Researcher: The target is an EfeO-type cupredoxin-like domain-containing protein from Aquificota: MKKVILLLVSFFIVFSCTKTDKPADKVVEIKVSKNGYEPDVIHLKKGQVVLFKITALDEGIGDDYTEKYYGHCFYILPPYDVMVENIKKGETKEAKVKMIYPGKFLFTCPYCSGIFPTKGEIIVH

The starting binder is a nanobody: EVQLVESGGGLVRAGGSLRLSCAASLRGLSNVILTFGWFRQDPGKEREFVAAIELPESLTSYPDSVKGRFTISKDNARNAVYLQMNNLKPEDTAVYYCAVVVFIRDTRERYTYWGQGTQVTVSS

Folding the sequences together gives this model.
Amino acid sequence: MKKVILLLVSFFIVFSCTKTDKPADKVVEIKVSKNGYEPDVIHLKKGQVVLFKITALDEGIGDDYTEKYYGHCFYILPPYDVMVENIKKGETKEAKVKMIYPGKFLFTCPYCSGIFPTKGEIIVH
Amino acid sequence: EVQLVESGGGLVRAGGSLRLSCAASLRGLSNVILTFGWFRQDPGKEREFVAAIELPESLTSYPDSVKGRFTISKDNARNAVYLQMNNLKPEDTAVYYCAVVVFIRDTRERYTYWGQGTQVTVSS
């Protein structure tokens, strides 16, 4: 049995990581529908560990004929690059994110672009 | 099937301007949503976010470090974006990378591609 990466692990320093096991400092509840996100502007503070809870209020993208529904998404653009997908009507899905980058960052449902107004902003002070 | 071509880097004095461009070739892809981003990296440092834009909607994101100085924009006729960099400072010196996240609506697949990088050097 070999330890292939032992030396690399010993000297690896992880900077600016948005994933974390720490408890959340703040919960942000977001509802998504064919009418967009509510809220669609969110103010946070640098360093907060935020639990995003996204609840879908309707079916989102799908085909009534085949009854195949994909639901909604919540995607925070890079550098966060956080994707919560397949949020079906009545479901709540979560993502925990450490808000390490100050600035203005978009969130969207990428598959809904040009179809629903599902877009918003996270402002990190 | 996705290729990124960056251009526009170079040497400029502090206070000057440069315009970077990034063009994506999307051979064999249709019905896609694109999120372009610019990142920069000094040797020995972490890669830093600079700007992003989602197409076809022109929604943009910036960190505080470049807000008011850098502008990302699109070419409506091409799958291409520009980074206009004004009032450049020596601390803006880095290799600048273009990246694109491609969302394929039909398959719900997501892919990320990176360019090769272009050097920007800002002298005092």

How does it sit?

Modeller: All structures and outcomes here are predicted, with no measured binding data. Numbering runs sequentially along each chain.

In the binder's CDR3, Phe103 lies against target Tyr75, Met83, Pro110 and Tyr111, while Arg105, Arg108 and Arg110 reach target Ser113, Tyr111 and Asp81, respectively. CDR1 touches target Leu77, Pro110 and Ser113, and CDR2 meets target Leu106, Thr108 and Lys119. Framework Phe39 and Phe49 cover target Pro78 and Pro79.

Researcher: Does editing binder Leu59 to Pro and Thr60 to Ile reduce its hold?

Modeller: No, the predicted hold is about the same. In CDR2, proline keeps leucine's contacts with target Leu106 and Lys119, and position 60 stays peripheral. The start remains the working design.

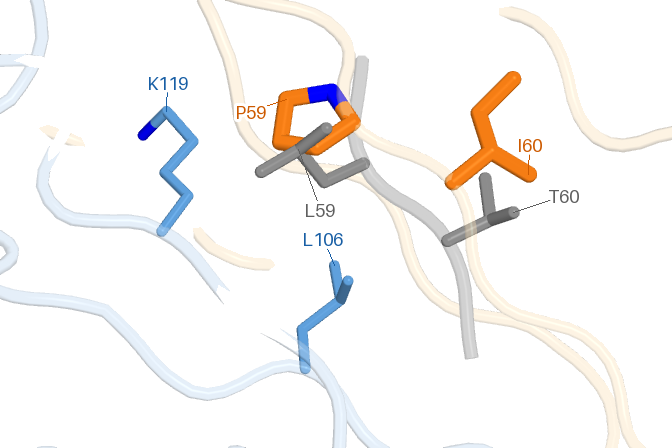
Leu59 to Pro and Thr60 to Ile near target Leu106 and Lys119, with old side chains gray, new ones orange and target residues blue. The close-ups each come from a single predicted structure, whose polar contacts are dashed; a bond that most other predictions lack is treated as absent in the text.

Researcher: Do Arg105 to Tyr and Arg108 to Ile make the binder stickier?

Modeller: No, less sticky in the prediction. Both still touch target Tyr111, but their hydrogen bonds to target Ser113 and Tyr111 disappear and the binder shifts. Those bonds may help position CDR3.

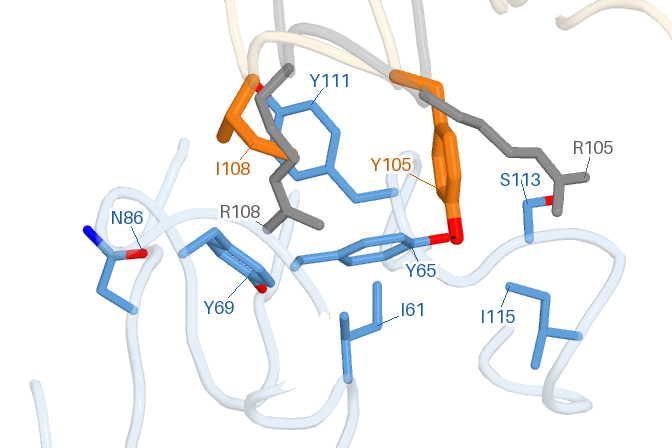
Arg105 to Tyr and Arg108 to Ile near target Tyr69, Tyr111 and Ser113.

Researcher: Is Ile33 to Thr with Glu54 to Asp harmful or helpful?

Modeller: Roughly neutral, as modelled. Thr33 in CDR1 adds a hydrogen bond to the backbone of target Pro110, while the shorter Asp54 in CDR2 loses the bond to target Thr108. The effects may cancel, and neither edit is kept.

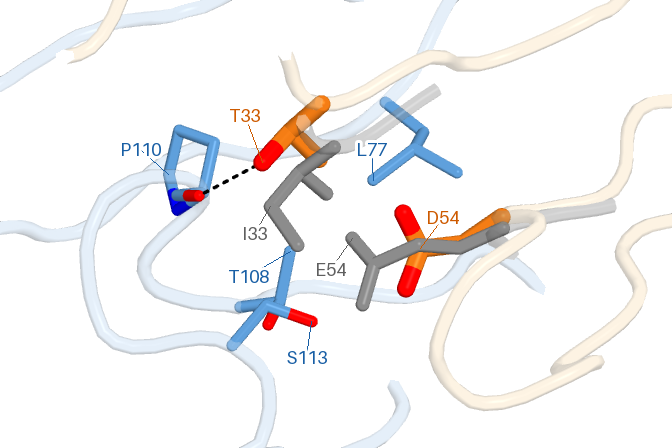
Ile33 to Thr and Glu54 to Asp near target Thr108 and Pro110.

Researcher: Describe the change in predicted affinity from Arg108 to Gly.

Modeller: Predicted affinity falls. Arginine rests against target Tyr70 and Tyr111, packing that glycine cannot supply. The mutant cannot be placed reliably, so its contacts are unknown.

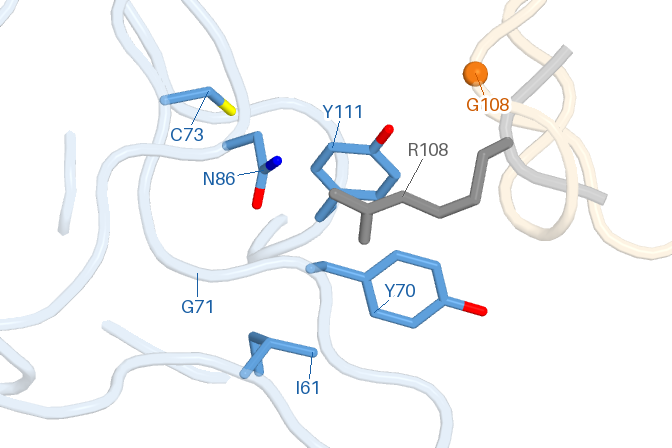
Arg108 to Gly near target Tyr70 and Tyr111.

Researcher: Does Glu54 to Leu reduce the hold?

Modeller: No, the predicted hold becomes firmer, and this mutant is now the working design. Leucine gives up the hydrogen bond to target Thr108 but still lies against it, and binder Glu57 gains a bond to target Ser113. This spot may suit a medium-sized nonpolar group better than a charge.

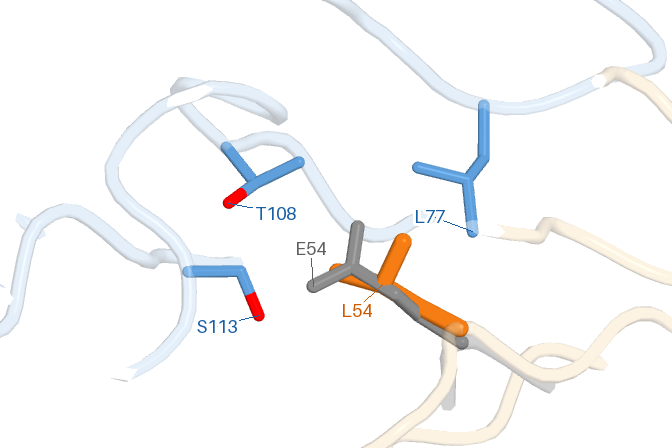
Glu54 to Leu near target Leu77, Thr108 and Ser113.

Researcher: Does Thr60 to Asn make the binder stickier?

Modeller: No, it is predicted to be about equally sticky, so threonine stays. Either residue only grazes target Leu106.

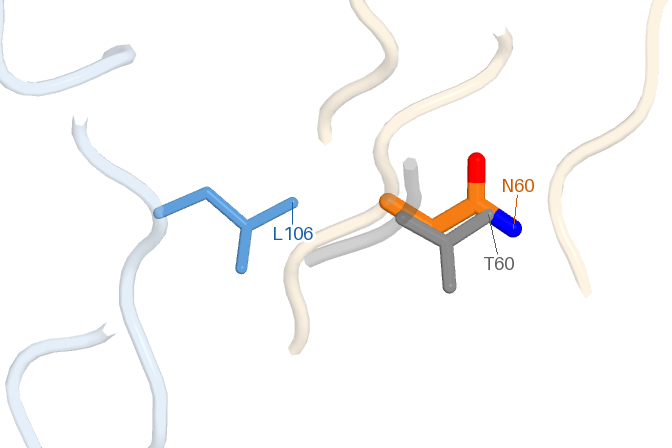
Thr60 to Asn near target Leu106.

Researcher: Is Ser61 to Gln harmful or helpful?

Modeller: Neither, by prediction, so serine stays. This CDR2 position still touches target Phe105 and now hydrogen-bonds to the backbones of target Pro78 and Leu106. Losses elsewhere, including binder Arg105's bond to target Ser113, may offset that.

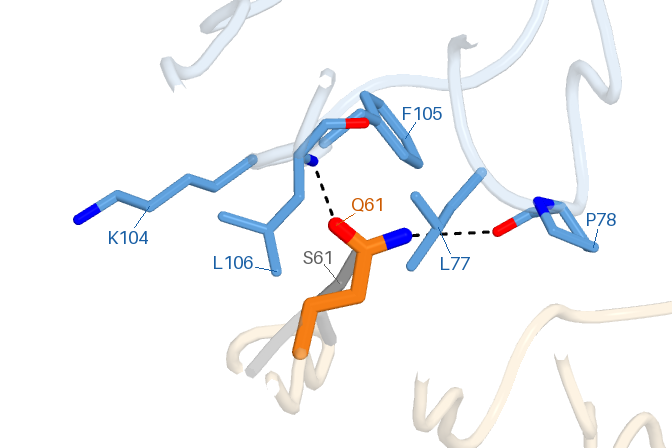
Ser61 to Gln near target Pro78, Phe105 and Leu106.

Researcher: How does predicted affinity change with Ile33 to Thr and Tyr113 to Asn?

Modeller: Predicted affinity rises, and both edits join the working design. Thr33 keeps isoleucine's contacts with target Pro110 and Ser113 and adds a hydrogen bond to the Pro110 backbone. Binder position 113, in CDR3, makes no lasting contact either way. Threonine's hydroxyl is a plausible cause, but neither edit appears alone.

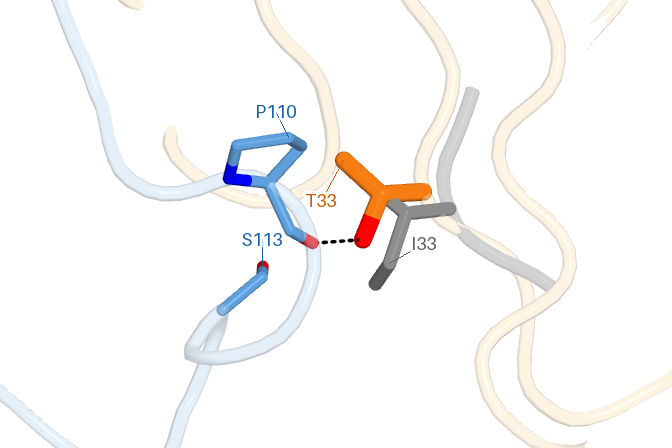
Ile33 to Thr near target Pro110 and Ser113.

Researcher: Do Leu54 to Ile and Phe103 to Met reduce the hold?

Modeller: Yes, the predicted hold is greatly reduced. Ile54 touches target Leu77 instead of Thr108. Met103 keeps target Tyr75 and Pro110 but loses Met83 and Tyr111, suggesting that a flexible chain covers this patch less well than a ring, though both edits may contribute.

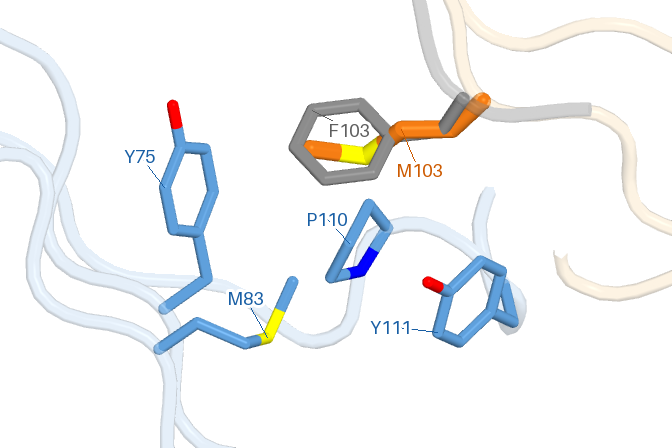
Phe103 to Met near target Tyr75, Met83, Pro110 and Tyr111.

Researcher: Do Ala52 to Ile and Ile104 to Leu make the binder stickier?

Modeller: No, less sticky as modelled. Ile52 in CDR2 gains packing against target Leu77 and Pro78, while position 104 in CDR3 still only brushes target Tyr111. Framework Tyr62 and Asp64 lose their backbone bonds to target Lys104 and Pro102, perhaps because the added bulk pushes the chains apart.

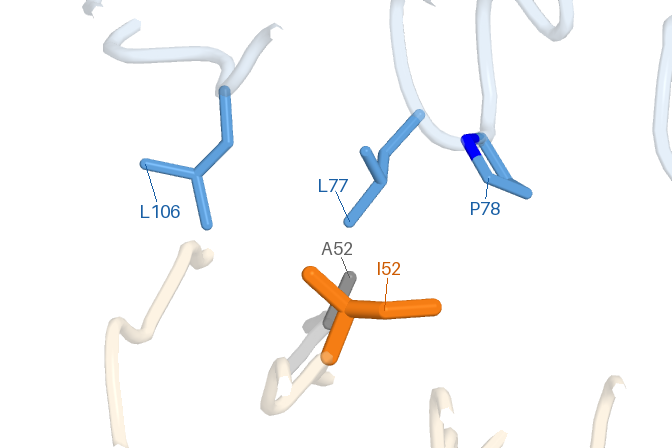
Ala52 to Ile near target Leu77, Pro78 and Leu106.

Researcher: Is Val101 to Ala with Phe103 to Gly harmful or helpful?

Modeller: Very harmful in the prediction. Val101 in CDR3 only skims target Tyr75 and Pro78, so losing Phe103's ring is the likelier cause. No dependable placement of the mutant is available to confirm that.

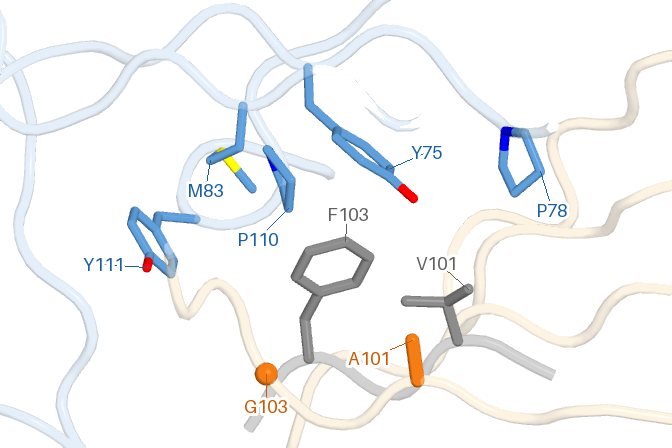
Val101 to Ala and Phe103 to Gly near target Tyr75, Pro78 and Tyr111.

Researcher: Describe the change in predicted affinity from Thr60 to Ser and Arg110 to Lys.

Modeller: Predicted affinity holds steady, and the working design is unchanged. Position 60 stays marginal, and lysine preserves the salt bridge to target Asp81 while touching target Tyr75. Either positive side chain seems to serve.

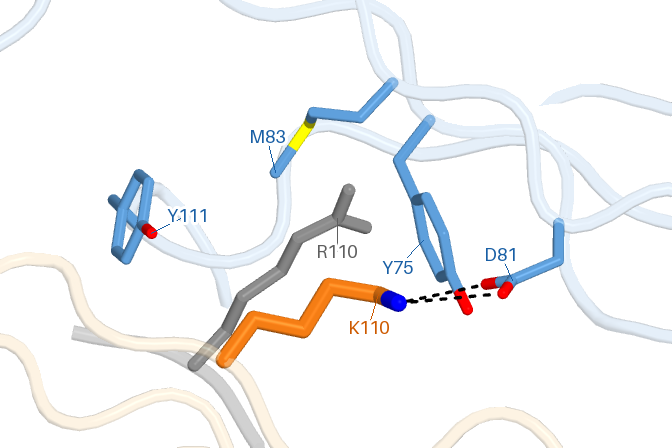
Arg110 to Lys near target Tyr75 and Asp81.

Researcher: Do Leu54 to Asp and Arg105 to Lys reduce the hold?

Modeller: Yes, the predicted hold drops sharply. Asp54 hardly reaches target Thr108. Lys105 still touches target Tyr111, but both it and binder Glu57 lose their hydrogen bonds to target Ser113. Aspartate appears in an earlier neutral pair, though there it replaces glutamate, so the blame is hard to divide.

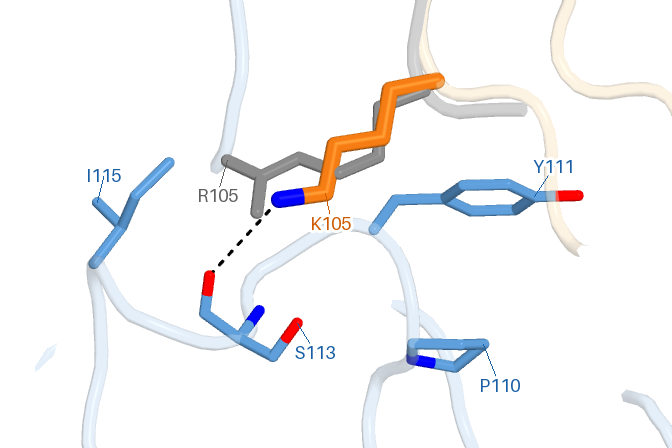
Arg105 to Lys near target Tyr111 and Ser113.

Researcher: Does Phe103 to Leu make the binder stickier?

Modeller: No, it is predicted to be far less sticky. Leucine keeps target Pro110 and Tyr111 but loses Tyr75 and Met83. This single edit suggests that being nonpolar is not enough, and that the broad ring is needed to span the patch.

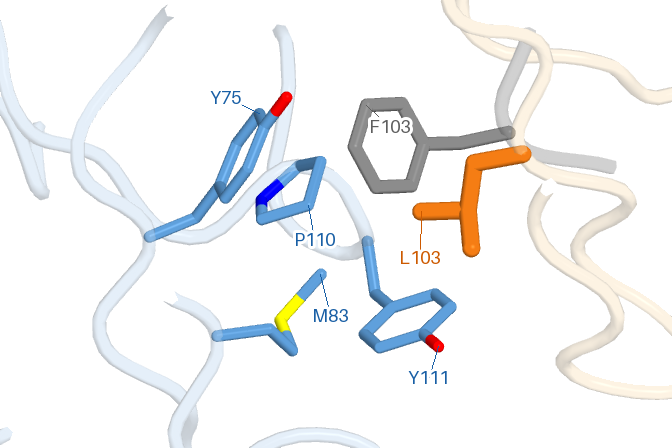
Phe103 to Leu near target Tyr75, Met83, Pro110 and Tyr111.

Researcher: Is Glu57 to Leu harmful or helpful?

Modeller: Very harmful to the modelled complex. This CDR2 residue trades its hydrogen bond to target Ser113 for packing against Ser113 and Gly114, and the binder shifts. That target loop appears to prefer a polar partner here.

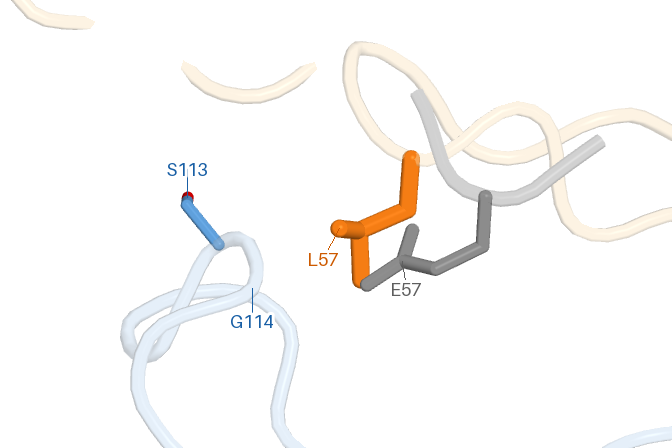
Glu57 to Leu near target Ser113 and Gly114.

Researcher: How does predicted affinity change with Thr35 to Val and Leu59 to Asp?

Modeller: Predicted affinity rises, and both edits enter the working design. Val35 in CDR1 keeps the contact with target Leu77, now as a fully nonpolar partner. Asp59 still touches target Leu106 and Lys119 and adds a salt bridge to that lysine. Either change could explain the gain.

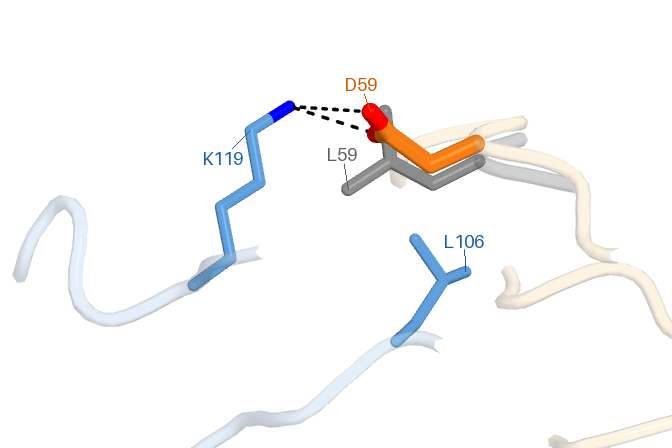
Leu59 to Asp near target Leu106 and Lys119.

Researcher: Do Leu54 to Phe and Leu55 to Pro reduce the hold?

Modeller: Yes, the predicted hold is much weaker. Phe54 touches target Leu106 and Ser113 as well as Thr108, and position 55 has no stable contact before or after. The contacts do not readily explain the drop, although the ring might crowd the site or proline might distort CDR2.

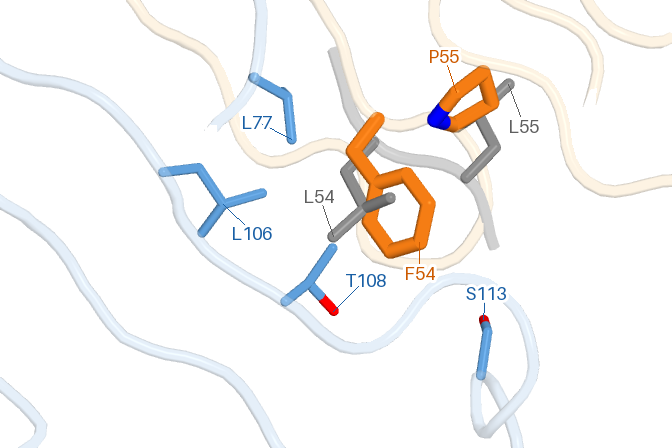
Leu54 to Phe and Leu55 to Pro near target Leu106, Thr108 and Ser113.

Researcher: Which design is best overall?

Modeller: The one carrying Ile33 to Thr, Thr35 to Val, Glu54 to Leu, Leu59 to Asp and Tyr113 to Asn. It is predicted to bind far better than the start, with a confidently modelled interface.

Its sequence is: EVQLVESGGGLVRAGGSLRLSCAASLRGLSNVTLVFGWFRQDPGKEREFVAAILLPESDTSYPDSVKGRFTISKDNARNAVYLQMNNLKPEDTAVYYCAVVVFIRDTRERYTNWGQGTQVTVSS

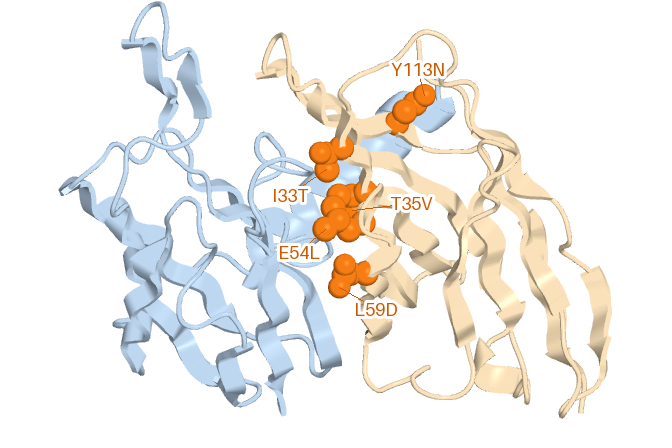
The final complex, with the target pale blue, the binder pale orange and side chains that differ from the start as orange spheres.

Researcher: What does this target want from a binder?

Modeller: The predictions favor phenylalanine at binder position 103, spanning target Tyr75, Met83, Pro110 and Tyr111. Around it, they favor Arg108 against target Tyr70 and Tyr111, a positive charge at 110 for target Asp81, and hydrogen bonds from Glu57 and probably Arg105 to target Ser113. Leucine suits position 54, beside target Thr108. Paired edits also support a small hydrogen-bond donor at 33, valine at 35 and an acid at 59 facing target Lys119, while position 60 is tolerant.

They disfavor removing the ring at 103, stripping the side chain from 108 and putting leucine at 57. Extra bulk at 52 or 54 also looks risky: more packing at one residue can come with a weaker predicted complex, so check that the framework's backbone bonds to target Pro102 and Lys104 and the other existing contacts survive.